Q: What is the target?

A: A DUF1493 family protein from Pseudomonas, or possibly one domain of it.

Q: The target sequence is MGEGRLDRTVLNYLVEKIFFFAGFGRNAFETLSLATQLSDDLGLDGEDANDLMADFFERFNVAPGDYDHYRYFKPEGTDVGVFFRSRERRAGTPMTLGMLCEAARMKAWDCQTLEAMRFSSVPVYSCTEDIPVEGFKIRTR

The starting design, an 82-residue minibinder, is NEEEEELEEALIEIILTFDKKVRKLYGNFRNFLREQIGDGDGDDDEDIKVLFRFFVKRLKLIIRRFFRALRKLEKMEEKAEQ

In silico complex, binder last:
């Protein structure tokens, strides 16, 4: 049984990008885990998700492999041609923070391998930690 | 006709996506700003500068995508009229 491993460097990067694209509050930050889903839990979809994934592949030198954007993320209205061709799509396959950590470790995206893994729901960040955004700190109280 | 109805639906969806993104950005920015400024701490000035930089950068992206989507829709409308 494949268990996903924690990678703080990758997670801190992801938190900063998700904060930029989707925003979240202190409570959402404190509940983040390897099992947190980018689309269903954090609302990251469309062109925002596409930009994040492109930057992720480049930054961590991850071969895209069989990665398919529309497998994981919902289209949005500002992606005009794609939105209407894909509007009949149902719930997509979950992509978790843990899958990104593992892909960064493997240096390749492989849908079957990543989707078969299990990821902990234990919170990664404590209530006393600053949100890891460069030069920006969200105080606990 | 169906094509004109699809273009109208596309415009509505572009506007709805833009509105959703801007409202969310404003709400997040307002909440974080209140949390950072309320104490009057001198270090809050640097945090506010970073927060404002994120806000401006994100807003520019949302606006750029909105107008790009409008231009793409306009081109589709021109092709449909030919």
């Amino acid at each position: 049984m494949g268990e996903g491993r924690l990678d703080r460097t990758v997670l801190n990067y992801l938190v900063e990008k998700i904060f930029f694209f989707a925003g979240f509050g202190r409570n959402a930050f404190e509940t983040l885990s390897l099992a947190t889903q980018l689309s269903d839990d954090l609302g990251l979809d469309g062109e925002d998700a596409n930009d994040l994934m492109a930057d992720f592949f480049e930054r961590f030198n991850v071969a895209p492999g069989d990665y398919d954007h529309y497998r994981y993320f919902k289209p949005e209205g500002t992606d005009v041609g794609v939105f209407f061709r894909s509007r009949e799509r149902r719930a997509g396959t979950p992509m978790t923070l843990g899958m990104l950590c593992e892909a960064a470790r493997m240096k390749a995206w492989d849908c079957q391998t990543l989707e078969a893994m299990r990821f902990s729901s234990v919170p990664v960040y404590s209530c006393t930690e600053d949100i890891p955004v460069e030069g920006f700190k969200i105080r606990t109280r | 006709n169906e094509e004109e109805e699809e273009l109208e639906e596309a415009l509505i969806e572009i506007i709805l996506t833009f509105d959703k993104k801007v409202r969310k950005l404003y709400g997040n920015f307002r909440n974080f700003l209140r949390e950072q400024i309320g104490d009057g701490d001198g270090d809050d000035d640097e945090d506010i500068k970073v927060l404002f930089r994120f806000f401006v950068k994100r807003l520019k992206l949302i606006i750029r995508r909105f107008f790009r989507a409008l231009r793409k829709l306009e081109k589709m409308e021109e092709k449909a009229e030919q």

Where does it sit?

A: Its two helices cover the target's aromatic Phe19, Phe20 and Phe21 and acidic Glu47, Asp48 and Asp51, reaching Phe84 at one end and Arg139 at the other. All structures and outcomes here are computed predictions, not laboratory measurements. Mutated residues are always the binder's, their contact partners are the target's, and the incumbent is the best design so far.

Q: Take E9M, D47E and R58Q. Glu9 contacts Phe84 and Arg87, Asp47 pairs with Arg139, and Arg58 touches Phe20 and Phe21 while pairing with Asp48. Which way does predicted affinity shift?

A: Sharply downward. Met9 has no steady partner, Glu47 moves to Lys137, and Gln58 keeps the phenylalanines but not Asp48. Losing three salt bridges is the likely cost.

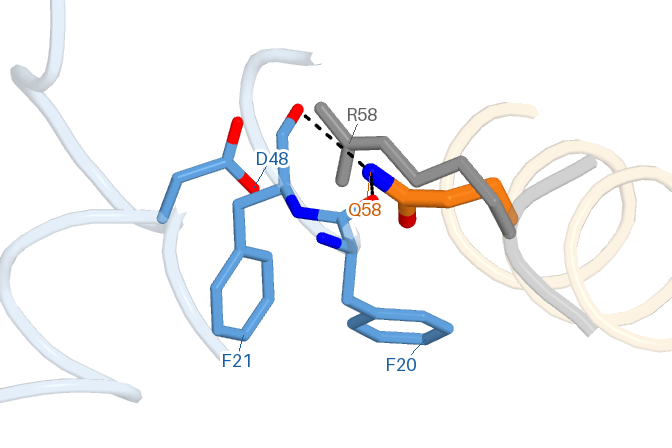
R58Q by Phe20, Phe21 and Asp48, with the old side chain gray, the new one orange and target residues blue. Throughout, dashed lines are the polar contacts of just the one model drawn; a bond that most other predictions lack is treated as absent in the text.

Q: Lys21 pairs with Asp48 and Glu76, Val50 rests on Gly135 and Phe136, and Leu61 on Phe20 and Phe21. Do K21F, V50P and L61I weaken binding?

A: Yes, greatly, in the prediction, and no reliable pose emerges. Proline may disrupt the second helix, and phenylalanine cannot form Lys21's salt bridges.

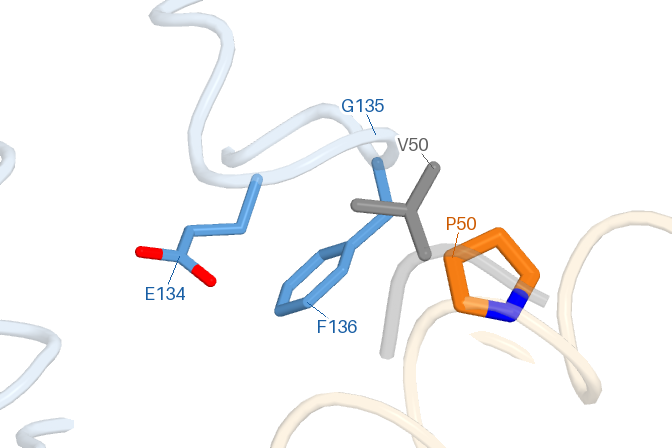
V50P near Glu134, Gly135 and Phe136.

Q: Asn28 grazes Ala22 through Phe24, Gln36 hydrogen-bonds to Lys137's backbone, and Phe54 lies against Phe19 and Phe20. Is binding better after N28S, Q36E and F54Y?

A: Not better; it is predicted to be about unchanged. Ser28 stays peripheral, Glu36 pairs with Arg139, and Tyr54 adds Val133 and a hydrogen bond to Glu16. Packing lost elsewhere may offset these gains.

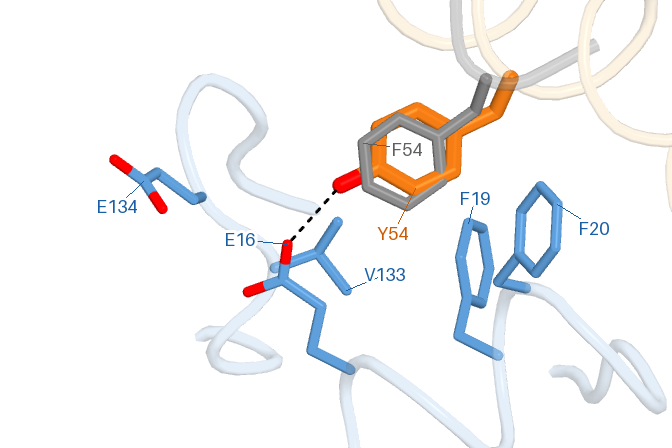
F54Y among Glu16, Phe19, Phe20 and Val133.

Q: Lys24 touches Ala22 and bonds to its backbone, Leu25 has no steady partner, and Glu35 brushes Ile138. Would you expect K24R, L25A and E35D to loosen the hold?

A: No, the predicted hold tightens, and this becomes the incumbent. Arg24 bonds to the backbones of Ala22, Leu42 and Gly43, as its branched, donor-rich tip allows. Ala25 remains unengaged and Asp35 grazes Arg139. The binder's Lys20 also gains Glu76, and its Asn28 gains Phe19 and Phe24. The added contacts plausibly help, though no single mutation can be credited.

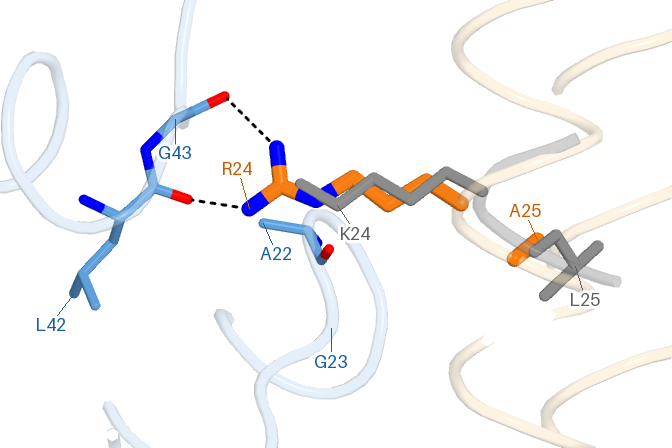
K24R and L25A near Ala22, Leu42 and Gly43.

Q: Next, K21I, R24Q and F32W. Lys21 holds its two acids, Arg24 its three backbone partners, and Phe32 nestles among Phe19, Phe24, Gly25, Ile131 and Ile138. Does this candidate outperform the incumbent?

A: No, it is predicted to underperform badly. Trp32 adds Arg26 and a bond to Phe24's backbone, but Ile21 only skims Glu76 and Gln24 disengages. Those lost polar contacts probably outweigh the larger ring.

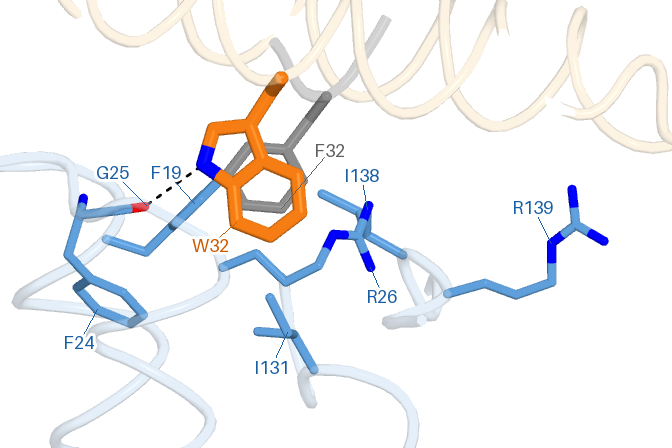
F32W among Phe19, Phe24, Arg26, Ile131 and Ile138.

Q: Asn28 touches Phe19, Gly23 and Phe24, Arg58 holds Phe20, Phe21 and Asp48, and Arg65 engages Glu47, Asp48 and Asp51. I need at least the incumbent's binding. Do N28E, R58L and R65K clear that bar?

A: No, the prediction falls far short, without a trustworthy pose. Both arginines facing the acidic patch are gone, and lysine, though positive, offers fewer hydrogen bonds, which may matter.

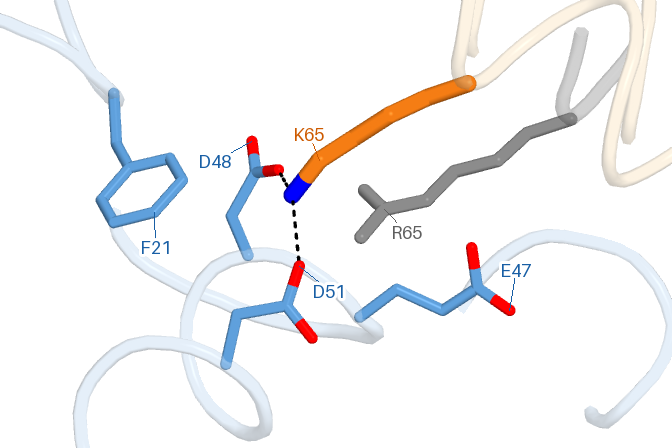
R65K near Glu47, Asp48 and Asp51.

Q: Asp47 now only brushes Phe136 and Lys137, Leu61 touches Phe20, and Arg65 faces its three acids. Which way do D47F, L61Y and R65Y move predicted affinity?

A: Downward. Phe47 meets Phe136, Tyr61 covers Phe20 and Phe21, both tyrosines hydrogen-bond to Asp51, and Tyr65 keeps Glu47. Neutral hydrogen bonds seem a poor substitute for Arg65's salt bridges.

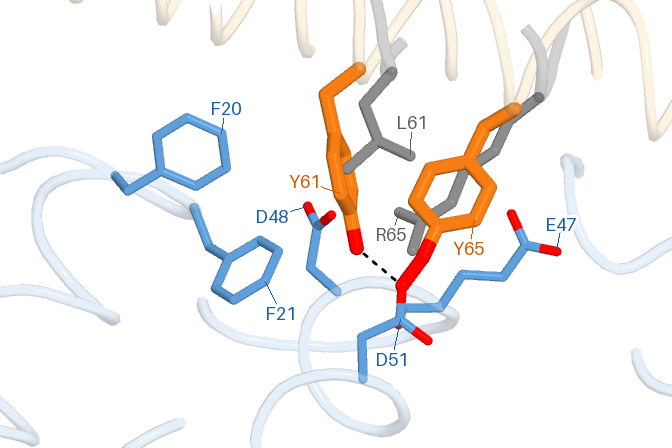
R65Y and L61Y by Phe20, Phe21, Glu47 and Asp51.

Q: Glu13 rests on Phe83, Val50 on Phe136, and Leu51 on Phe19 and Phe136. Do E13F, V50K and L51V weaken binding?

A: Yes, they are predicted to. Phe13 adds Pro75, Glu76 and Gly77, and Lys50 keeps Phe136, but the shorter Val51 loses Phe19. The binder's Ile14 also leaves Thr78, and two backbone bonds vanish, so altered seating may contribute.

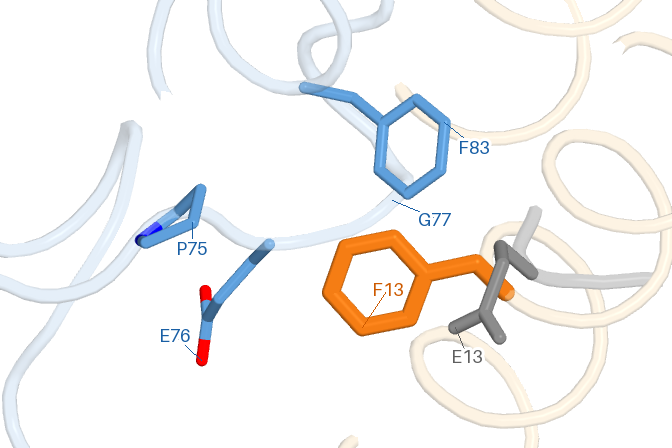
E13F by Pro75, Glu76, Gly77 and Phe83.

Q: Glu13 touches Phe83, Lys21 bridges Asp48 and Glu76, and Lys57 lies along Phe20. Is binding better after E13V, K21Y and K57F?

A: No, the modelled binding is much worse. Val13 shifts to Gly77, Phe57 hardly reaches Phe20, and Tyr21 touches both acids but only hydrogen-bonds to Glu76. This site probably needs a positive partner.

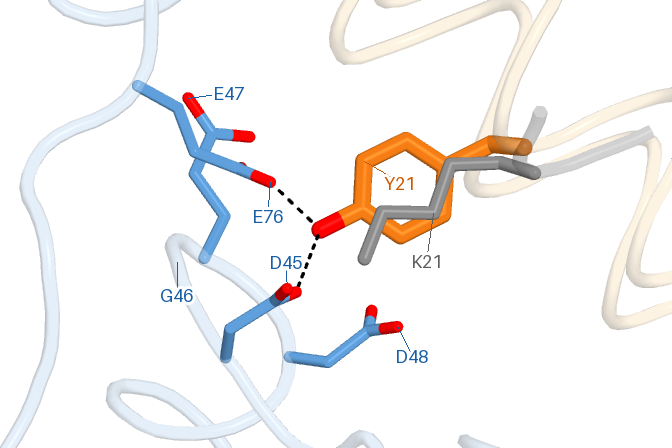
K21Y near Asp48 and Glu76.

Q: Arg24 has its backbone bonds, Phe32 its hydrophobic cluster, and Gln36 its bond to Lys137. Would you expect R24K, F32V and Q36M to loosen the hold?

A: No, the computed hold is about the same. Lys24 keeps only Ala22, Val32 only Phe19, and Met36 meets Phe136. A new salt bridge from the binder's Asp35 to Arg26 may compensate. Neither Arg24 nor Phe32 appears indispensable.

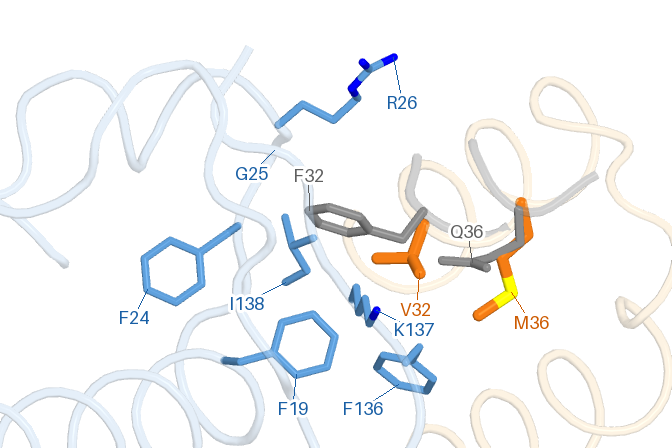
F32V and Q36M near Phe19, Phe24, Phe136 and Ile138.

Q: Glu13 touches Phe83, Val50 touches Phe136, and Asn28 sits on Phe19 and Gly23 while bonding to Phe24's backbone. Does the E13L, N28F, V50H candidate outperform the incumbent?

A: No, it underperforms in the prediction. Leu13 keeps Phe83, His50 adds Gly135, and Phe28 retains the packing without the hydrogen bond. That loss may count, but the contacts give no clear explanation.

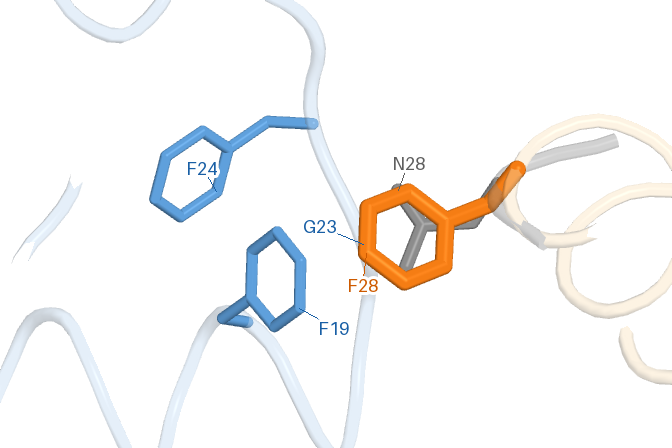
N28F by Phe19, Gly23 and Phe24.

Q: Phe18 has no steady partner, Asp39 pairs with Arg139, and Arg65 serves the acidic patch. Do F18S, D39W and R65Y at least match the incumbent?

A: No, they are predicted to fall far short, and the pose is uncertain. Two charged partners disappear, and serine might also weaken the binder's own core.

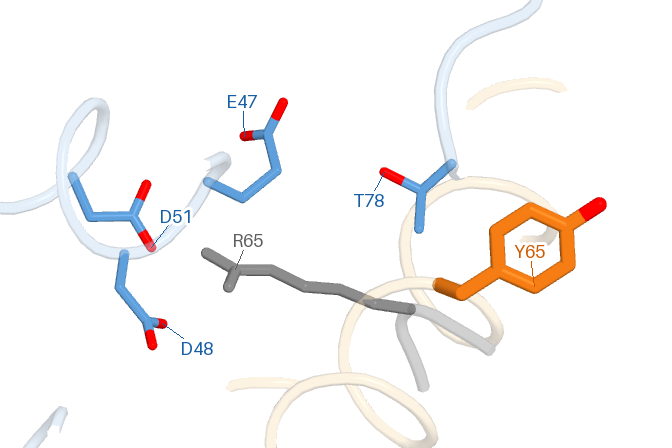
R65Y near Glu47, Asp48 and Asp51.

Q: Ile14 touches Thr78 and Val80, Arg24 bonds to Ala22, Leu42 and Gly43, and Asp39 pairs with Arg139. Which way do I14V, R24M and D39E shift affinity?

A: Neither way; it is expected to stay similar. Val14 keeps Thr78, Met24 lies on Ala22, and Glu39 lets go. The binder's Asp47 picks up Arg139 and its Leu73 reaches Val80, perhaps covering the losses.

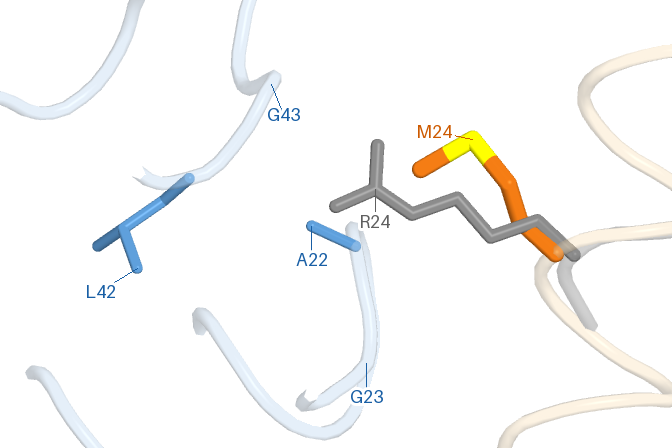
R24M near Ala22, Leu42 and Gly43.

Q: Glu13 rests on Phe83, Arg24 holds its backbone trio, and Arg58 engages Phe20, Phe21 and Asp48. Do E13A, R24H and R58M weaken binding?

A: Yes, as modelled. Ala13 keeps Phe83 and His24 only Ala22. Met58 preserves the aromatic packing but loses the backbone bonds and salt bridge, suggesting that a greasy chain does just part of arginine's job.

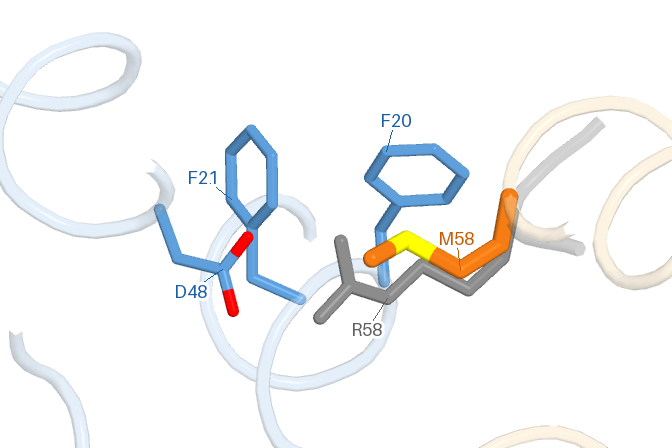
R58M by Phe20, Phe21 and Asp48.

Q: Arg24 and Asn28 both bond to target backbone, and Arg65 meets Glu47, Asp48 and Asp51. Is binding better after R24L, N28Y and R65N?

A: No, it is predicted to be far worse. Leu24 disengages, Tyr28 lies on Gly23 and Phe24 without a hydrogen bond, and Asn65 scarcely reaches the acids. It is probably too short, besides being uncharged.

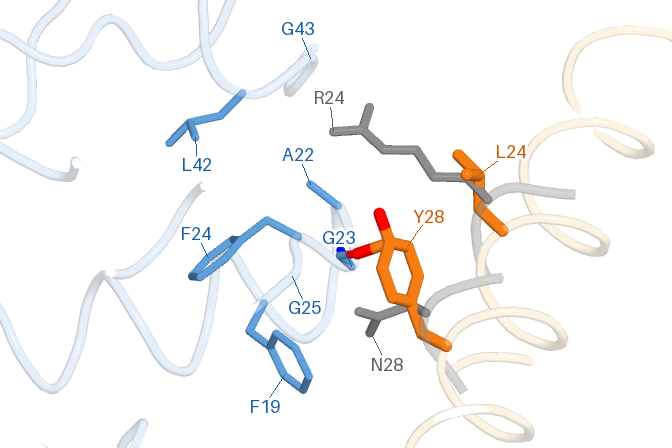
N28Y and R24L near Phe19, Ala22, Gly23 and Phe24.

Q: Ile14 covers Thr78 and Val80, Asp47 grazes Phe136 and Lys137, and Arg58 holds Phe20, Phe21 and Asp48. Would you expect I14L, D47W and R58V to loosen the hold?

A: Yes, the predicted hold loosens greatly, leaving no dependable pose. Valine lacks arginine's reach and charge and suits helices poorly, making R58V a plausible culprit.

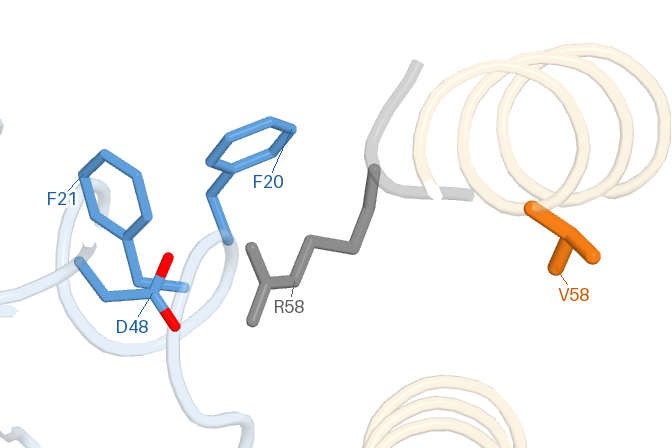
R58V, laid onto the earlier design's pose, near Phe20, Phe21 and Asp48.

Q: Gly27 has no steady partner, Val50 touches Phe136, and Phe54 contacts Glu16, Phe19, Phe20 and Val133. Does the G27E, V50K, F54L candidate outperform the incumbent?

A: Yes, it is predicted to, and it becomes the incumbent. Glu27 stays unengaged, Lys50 keeps Phe136, and Leu54 touches just Phe19 and Val133. The contacts do not explain the gain. Replacing glycine may steady the first helix, or leucine may fit more easily. V50K also appeared in a weaker-scoring candidate, so it guarantees nothing.

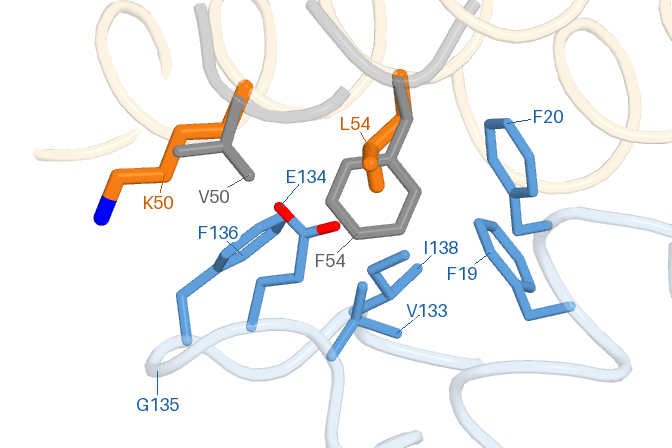
F54L and V50K near Phe19, Val133 and Phe136.

Q: Asp39 pairs with Arg139, Phe55 has no steady partner, and Lys72 skims Asp79 and Val80. Do D39E, F55Y and K72E meet the incumbent's standard?

A: Yes, they roughly match it in the prediction, without displacing it. Glu39 loses the salt bridge, Tyr55 stays unengaged, and Glu72 sits near the like-charged Asp79. These edges seem forgiving.

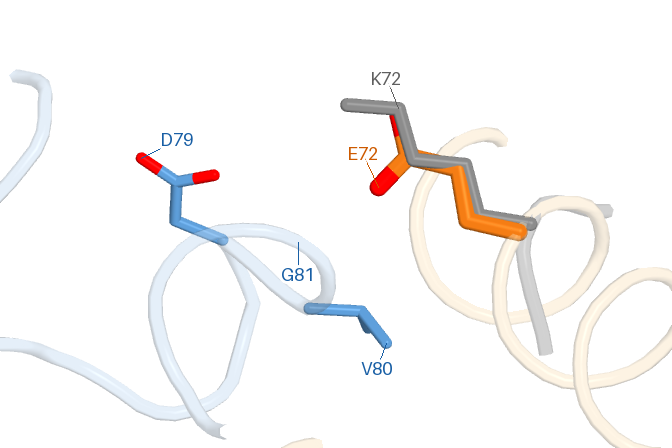
K72E near Asp79, Val80 and Gly81.

Q: Phe18 brushes Thr78, Phe32 contacts Phe19, Phe24, Ile131, Ile138 and Thr140, and Arg68 pairs with Glu47. Which way do F18W, F32L and R68P shift predicted affinity?

A: Steeply downward. Trp18 and Pro68 have no steady partners, and Leu32 keeps only Phe19 and Ile138. Since Val32 was tolerated earlier, proline bending the helix and removing a salt bridge is the likelier cause.

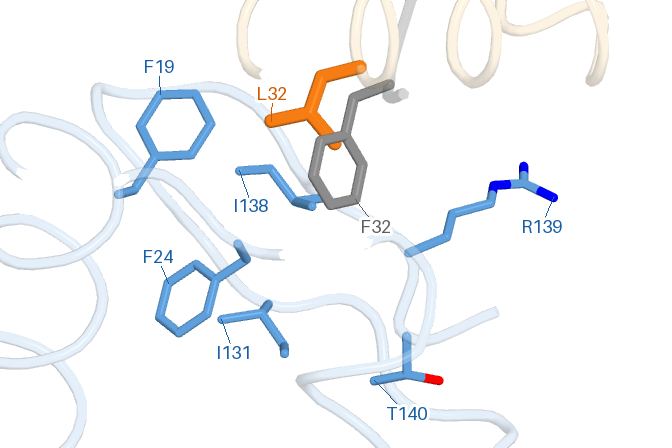
F32L among Phe19, Phe24, Ile131, Ile138 and Thr140.

Q: Which design is best overall?

A: The one carrying K24R, L25A, G27E, E35D, V50K and F54L. Its interface is confidently modelled, and it is predicted to bind better than the start. Its sequence is NEEEEELEEALIEIILTFDKKVRRAYENFRNFLRDQIGDGDGDDDEDIKKLFRLFVKRLKLIIRRFFRALRKLEKMEEKAEQ

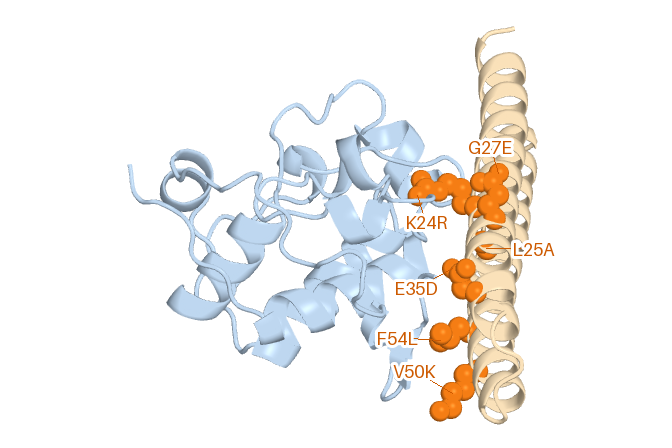
The final complex, with the target pale blue, the binder pale orange and changed side chains as orange spheres.

Q: What does this target want from a binder?

A: The predictions chiefly favor long, positive side chains facing its acids: Lys21 for Asp48 and Glu76, Arg58 for Asp48, Phe20 and Phe21, and Arg65 for Glu47, Asp48 and Asp51. Every candidate replacing one fared worse, as did every one replacing Glu13 beside Phe83, though always alongside other mutations.

They also favor hydrophobic binder residues at 32, 51, 54 and 61 against the target's Phe19 and Phe20, a small polar residue at 28, and an acid near the target's Arg139. Arginine suits binder position 24, although lysine and methionine can serve. They disfavor proline within the helices, aromatics at 28, and trading the central salt bridges for extra hydrophobic bulk.